# Changing a nanobody against a YgiT-type zinc finger

The target was a YgiT-type zinc finger domain-containing protein from Lentisphaerota.

Target sequence: MICDNCGKNRAFKRKMTHSYGKGKNLVLIENIPVIDCPDCGEQVLTSDTLKEIENIRKGGDKQLKQRFIPVAQFA

Starting nanobody, numbered sequentially along the chain: QVQLVESGGGLVQAGGSLRLSCAASGIAIEDYSLAWYRQDPGKQRALVARIADDGSTFYDDSVKGRFTISRDNAKNTVHLQMNSLKPEDTAVYYCNARNVFRGLNYWGQGTQVTVSS

Predicted complex (target, then binder):
């Protein structure tokens, strides 16, 4: 697809994982749809995707899958 | 409050070099895609160089081999080394920090680069 930043026609959709918050409030959101341009490095999330992320972070329509993650702390 | 402050612009003769710096405050740049854009009078800003949070770099074809973007997450700075400067490189250069996953997009005030023949 055409990149809105550089105009080349090699942008493509992919899915990415991103973490939000810190410590006990950490939320991992997987399979975020991203438009990625290999030529200029521009990444784009649609406004609908950003709204969905905000709803997830606010505790909207969800039962979040839980995972146990080992945590190391320096004293 | 977030600020990006550019420095290092100025007047230089063709063939010369400049190093632009951008100091960030109010954010930790390690989570941001950082870029330099240029703006010519009456035109939209155009990408010059980008360095992603993973260190991947991207350059406009007109500057490949002459310009180098770099980031220093510990000092919270991004740089553009501009070598072999040409009169057509004359523009206002803007620092940009973007976190697309949080919908965040910050711009500096710009620094003038003027290359005389």
């Amino acid at each position: 697809m055409i990149c809105d930043n550089c105009g080349k026609n090699r942008a493509f959709k992919r899915k990415m994982t991103h973490s939000y918050g810190k410590g006990k409030n950490l939320v991992l959101i997987e399979n975020i749809p991203v438009i990625d341009c290999p030529d200029c490095g521009e990444q784009v999330l649609t406004s609908d995707t950003l709204k969905e992320i905000e709803n997830i972070r606010k505790g909207g329509d969800k039962q979040l899958k839980q995972r146990f993650i080992p945590v190391a702390q320096f004293a | 409050q977030v600020q990006l402050v550019e420095s290092g612009g100025g007047l230089v003769q063709a063939g010369g070099s400049l190093r632009l710096s951008c100091a960030a405050s109010g954010i930790a740049i390690e989570d941001y895609s950082l870029a330099w854009y240029r703006q010519d009078p009456g035109k939209q800003r155009a990408l010059v160089a980008r360095i992603a949070d993973d260190g991947s770099t991207f350059y406009d074809d007109s500057v490949k081999g002459r310009f180098t973007i770099s980031r220093d997450n510990a000092k919270n700075t991004v740089h553009l080394q501009m070598n072999s400067l040409k009169p057509e490189d004359t523009a206002v250069y803007y620092c940009n920090a973007r976190n697309v996953f949080r919908g965040l997009n910050y711009w500096g005030q710009g620094t003038q680069v003027t290359v005389s023949s």

However plausible, the structures and binding effects described here were computed, not measured.

## Variant 1: F58L and G103S

The binder's Phe58, in CDR2, rested against target Cys40 and Gly41, while Gly103, in CDR3, grazed target Leu50. The binder bearing F58L and G103S was predicted to fall far short of the parent sequence, meaning the best design so far. No reliable pose emerged, and both changes were dropped. Leucine may have been a poor substitute for the flat ring.

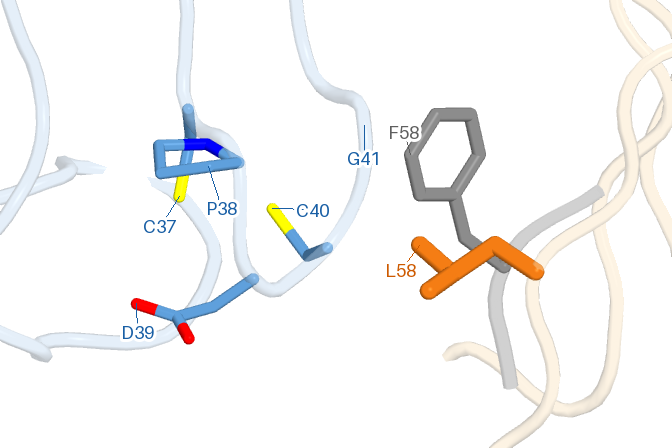
F58L beside target Cys40 and Gly41, with the old side chain gray, the new one orange and target residues blue. These views use one predicted model apiece and draw its polar contacts as dashes; some don't hold up in repeat predictions, and the text doesn't count them.

## Variant 2: R50K and G103T

In CDR2, Arg50 formed a salt bridge with target Glu42 and a hydrogen bond to the target's Cys40 backbone; binder Gly103 made only glancing contact. Relative to the parent sequence, R50K with G103T sharply lowered predicted affinity. The binder could not be placed with confidence. Lysine preserved the charge, but perhaps lacked arginine's reach and hydrogen-bonding geometry.

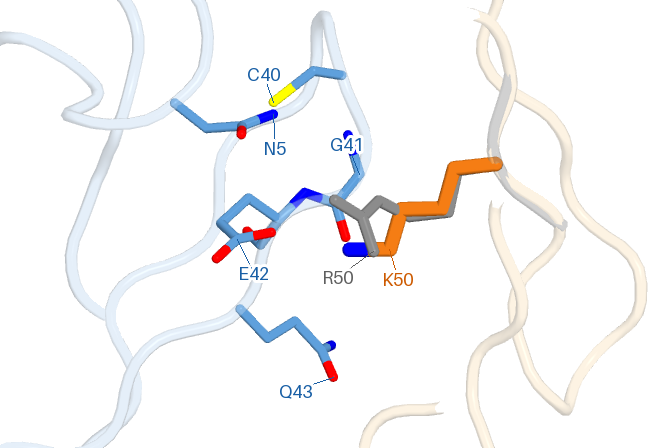
R50K overlaid on the parent's pose, near target Cys40, Gly41 and Glu42.

## Variant 3: V100I and L104A

Within CDR3, Val100 lay against target Gln43 and Leu45, whereas Leu104 had no steady contact. The predicted consequence of V100I and L104A for complex formation was a large loss. Without a dependable pose, contacts could not explain it.

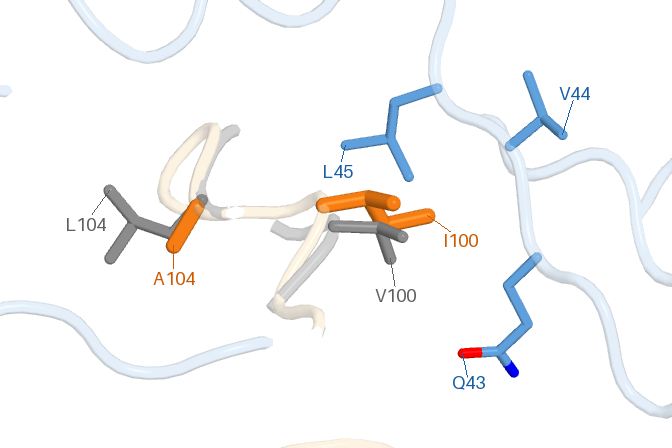
V100I and L104A overlaid on the parent's pose, with target Gln43, Val44 and Leu45.

## Variant 4: A52R, V100I and R102Y

Ala52, in CDR2, had no steady partner. In CDR3, Val100 touched target Gln43 and Leu45, and Arg102 leaned on target Tyr20 near the like-charged target Arg57. The binder bearing A52R, V100I and R102Y outperformed the parent sequence in the predictions and replaced it.

Arg52 formed a salt bridge with target Asp36, hydrogen-bonded to the target's Gly41 backbone and touched its Gln43. Ile100 and Tyr102 kept their predecessors' packing partners, while binder Phe101 gained packing with target Tyr20 but lost Val34 and Leu45. The added polar contacts or reduced charge repulsion may have helped, though no change was isolated. V100I was evidently tolerable here, casting suspicion on L104A in the previous variant.

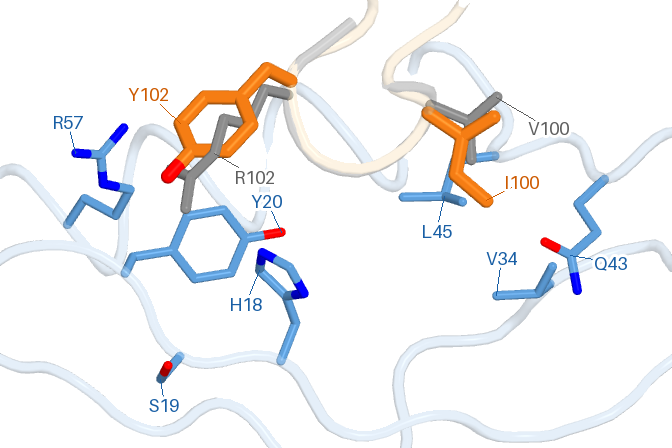
R102Y and V100I with target Tyr20, Gln43, Leu45 and Arg57.

## Variant 5: R52K and F101Y

Binder Arg52 paired with target Asp36, and Phe101, in CDR3, nestled among target Met16, His18, Tyr20 and Ile32. With the parent sequence as the baseline, R52K and F101Y greatly reduced expected affinity. No trustworthy pose resulted. Tyrosine's hydroxyl may have been costly to bury in these largely nonpolar surroundings, though the lysine could also have contributed.

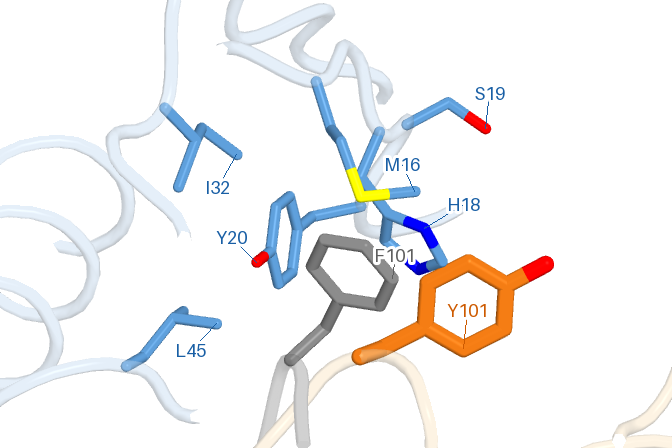
F101Y overlaid on the parent's pose, among target Met16, His18, Tyr20 and Ile32.

## Variant 6: R98H and G103Y

In CDR3, Arg98 formed a second salt bridge to target Glu42, and Gly103 brushed target Leu50. The binder bearing R98H and G103Y was predicted to perform about like the parent sequence, which was retained. His98 hydrogen-bonded to Glu42, and Tyr103 settled against Leu50. The added packing may have offset a weaker polar interaction, or both changes may have mattered little.

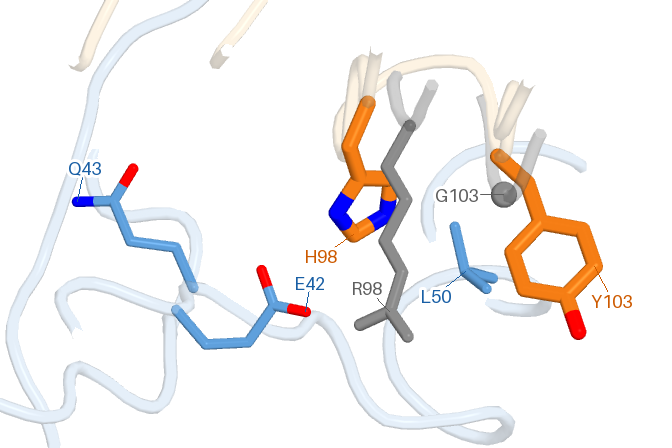
R98H and G103Y with target Glu42, Gln43 and Leu50.

## Variant 7: F58L and I100R

Binder Phe58 covered target Pro38, Cys40 and Gly41, and binder Ile100 met target Gln43 and Leu45. For modelled complex formation, F58L with I100R meant a heavy loss. The pose was uncertain, but removing the ring and putting a charge beside a leucine were both plausible causes.

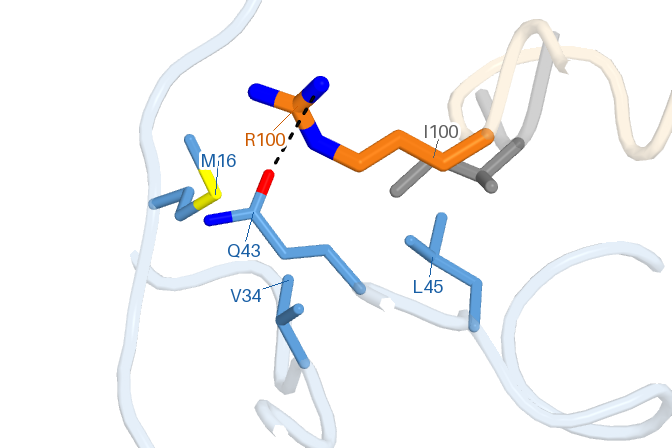
I100R near target Val34, Gln43 and Leu45.

## Variant 8: F58L and F101N

The binder's Phe58 lay on the target loop around Cys40, and its Phe101 on the strands carrying Met16 and Ile32. The binder bearing F58L and F101N underperformed the parent sequence by a wide computed margin. It found no convincing pose, possibly because two separate patches each lost an aromatic partner.

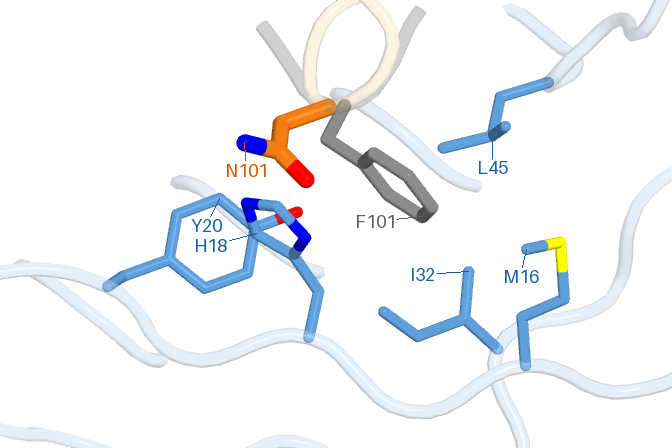
F101N overlaid on the parent's pose, among target Met16, His18, Tyr20 and Ile32.

## Variant 9: R98Y and I100V

Binder Arg98 paired with target Glu42, while binder Ile100 contacted target Gln43 and Leu45. Against the parent sequence, R98Y and I100V lowered predicted affinity. Tyr98 hydrogen-bonded to the target's Gln43 backbone, and Val100 touched target Gln43, Val44 and Leu45. Since packing persisted, losing the link to Glu42 seemed the likelier cause.

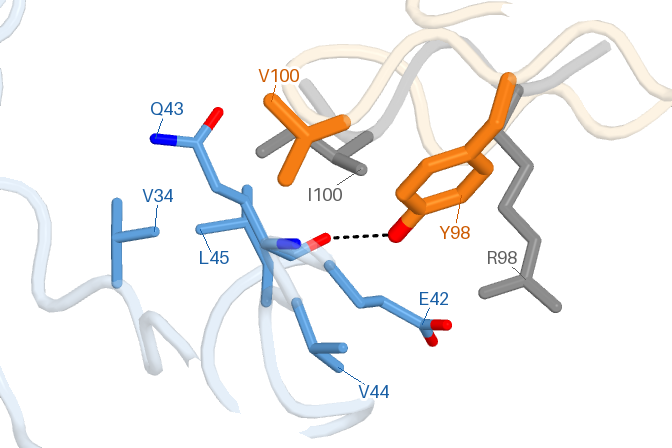
I100V and R98Y along target Glu42, Gln43, Val44 and Leu45.

## Variant 10: R98K and Y102R

In CDR3, Arg98 bridged to target Glu42, and Tyr102 rested on target Tyr20. The predicted consequence of R98K and Y102R was a gain in binding, and both entered the parent sequence.

Lys98 kept the salt bridge, and Arg102 touched Tyr20, again close to target Arg57. The contacts did not explain the gain. Lysine may have fitted better, and any repulsion from Arg57 was apparently tolerable.

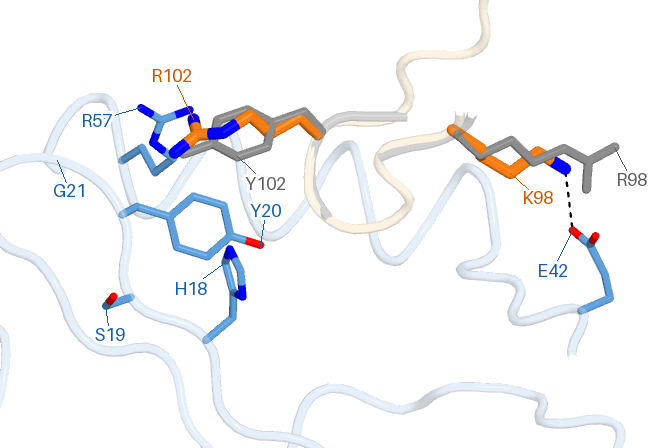
Y102R and R98K with target Tyr20, Glu42 and Arg57.

## Variant 11: R50Y and K98Y

The binder's Arg50 and Lys98 both formed salt bridges with target Glu42. Compared with the parent sequence, R50Y and K98Y cut modelled affinity steeply. Tyr50 lay against target Gly41 and Glu42, Tyr98 only skimmed target Gln43 through Leu45, and framework Tyr37 gained packing with target Asn5. Such contacts probably could not replace two charge pairs and a backbone hydrogen bond.

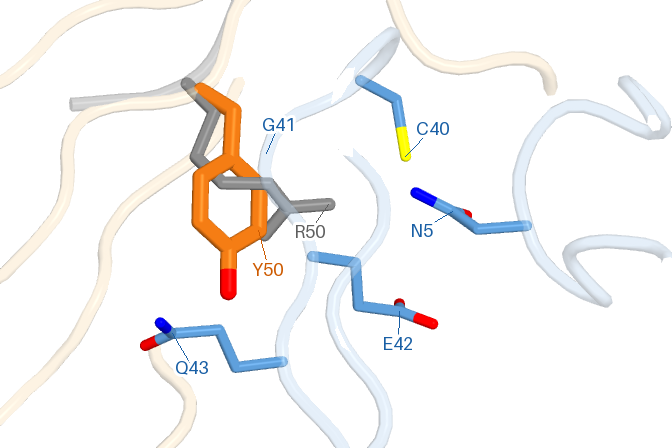
R50Y near target Asn5, Gly41 and Glu42.

## Variant 12: R52W and R102W

Binder Arg52 engaged target Asp36, Gly41 and Gln43, and binder Arg102 touched target Tyr20. The binder bearing R52W and R102W was predicted to underperform the parent sequence. It adopted a different pose, with Trp52 against target Phe12, Arg14, Asp36 and Pro38, and Trp102 without a steady partner. The bulky rings may have suited the original arrangement poorly.

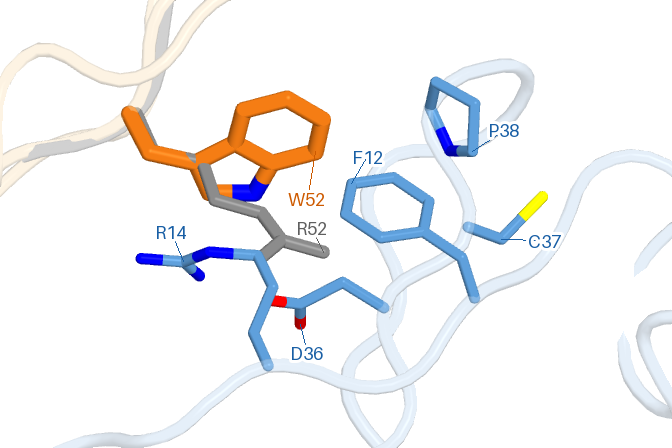
R52W with target Phe12, Arg14, Asp36 and Pro38, the parent overlaid on the new pose.

## Variant 13: I29V and F58A

Ile29, in CDR1, made no lasting contact, whereas binder Phe58 spanned target Pro38, Cys40 and Gly41. The computed effect of I29V and F58A on complex formation was a loss. Val29 likewise lacked a partner, and Ala58 reached only Cys40, suggesting that reduced coverage of the loop was responsible.

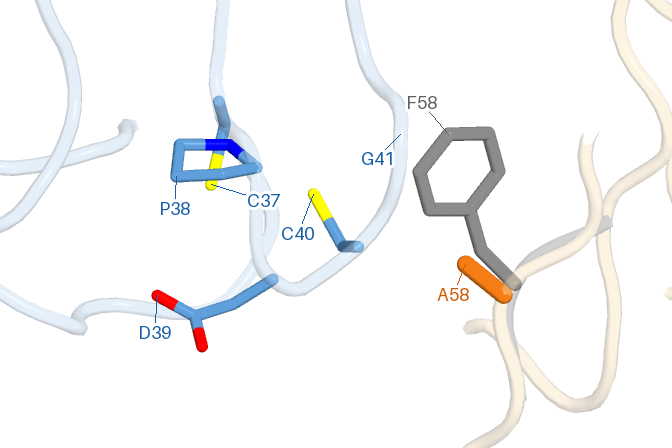
F58A beside target Pro38, Cys40 and Gly41.

## Variant 14: K98S and F101A

Binder Lys98 paired with target Glu42, and binder Phe101 sat among target Met16, His18, Tyr20, Ile32 and Leu45. K98S and F101A left expected affinity far below that of the parent sequence. No pose was reliable; the short side chains presumably gave up both the salt bridge and much hydrophobic burial.

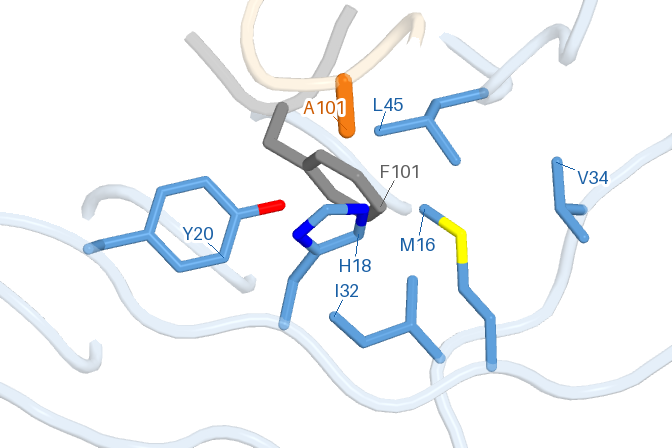
F101A among target Met16, His18, Tyr20, Ile32 and Leu45.

## Variant 15: R50K and F58T

In CDR2, Arg50 held the target's Glu42 and Cys40 backbone, while Phe58 covered its Pro38, Cys40 and Gly41. With the parent sequence as the baseline, R50K and F58T greatly lowered predicted affinity.

Lys50 kept the salt bridge but hydrogen-bonded to the Gly41 backbone instead, and Thr58 touched only Cys40. Framework Asp61 also lost its salt bridge to target Lys8. Preserving charge at position 50 was apparently insufficient when the surrounding packing thinned.

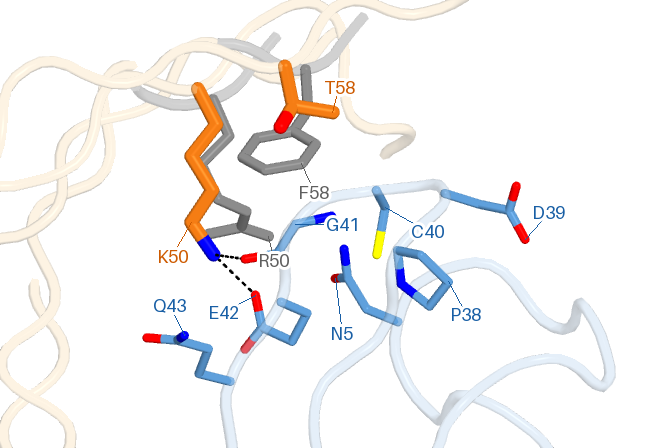
R50K and F58T with target Pro38, Cys40, Gly41 and Glu42.

## Variant 16: S56I and F101W

Ser56, in CDR2, had no steady contact. Binder Phe101 occupied the patch around target Met16 and Ile32 and made a backbone hydrogen bond to target Tyr20. The binder bearing S56I and F101W was predicted to outperform the parent sequence, and both changes were kept.

Trp101 preserved those interactions and also reached target Val34, while Ile56 found no regular partner. Binder Arg52 lost its contacts with target Asp36 and Gly41, so these appeared dispensable. The larger ring probably filled the nonpolar patch better, although an indirect contribution from S56I remained possible.

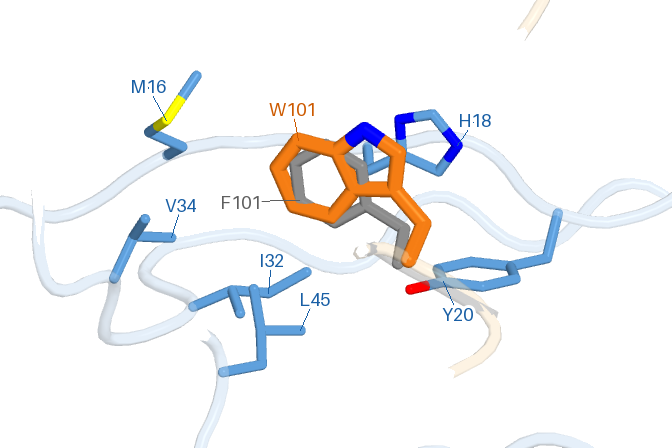
F101W among target Met16, His18, Tyr20, Ile32, Val34 and Leu45.

## Variant 17: R50Q and K98T

Binder Arg50 and Lys98 each offered a positive charge to target Glu42. The predicted consequence of R50Q and K98T for complex formation was a large loss. Gln50 hydrogen-bonded to the target backbone at Cys40 and Gly41, Thr98 made no stable contact, and binder Arg52 left target Gln43. Backbone bonds seemingly could not make up for both missing salt bridges.

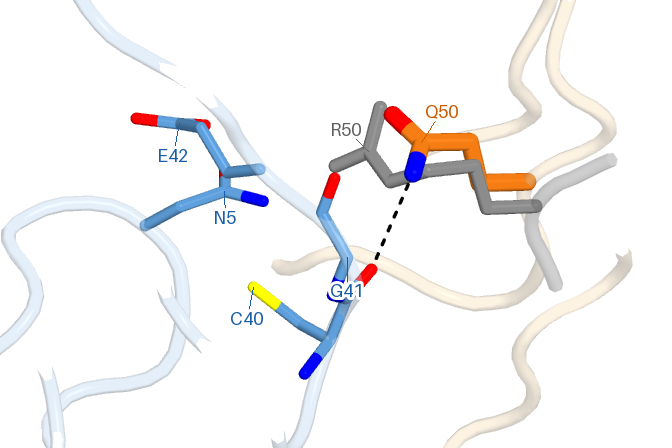
R50Q near target Cys40, Gly41 and Glu42.

## The resulting design: A52R, S56I, R98K, V100I and F101W

Variant 16 was the best overall, with a confidently modelled interface and far better predicted binding than the starting nanobody.

Final sequence: QVQLVESGGGLVQAGGSLRLSCAASGIAIEDYSLAWYRQDPGKQRALVARIRDDGITFYDDSVKGRFTISRDNAKNTVHLQMNSLKPEDTAVYYCNAKNIWRGLNYWGQGTQVTVSS

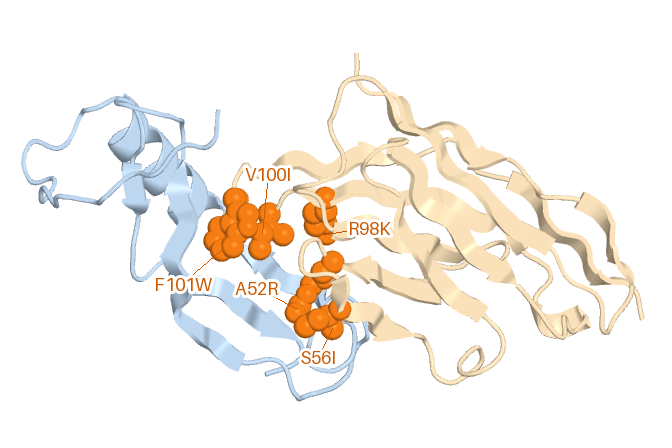
The whole final complex, with the target pale blue, the binder pale orange and side chains that differ from the start as orange spheres.

## What this target wanted from a binder

The predictions favored two positive binder residues, Arg50 and Lys98, at target Glu42. They also favored aromatic rings at two sites: binder Phe58 over target Cys40 and Gly41, and binder Trp101 among target Met16, His18, Tyr20, Ile32, Val34 and Leu45. In support, a branched hydrophobic residue at binder position 100 met target Gln43 and Leu45, binder Arg52 touched Gln43, and framework Tyr37 and Leu47 contacted target Asn5 and Cys40, respectively.

Because changes always came in combination, these preferences remained inferences. On that evidence, the predictions favored avoiding replacements for binder Arg50, residues at 98 that abandoned target Glu42, smaller side chains at 58, a positive charge at 100, paired tryptophans at 52 and 102, and small or polar-tipped side chains at 101.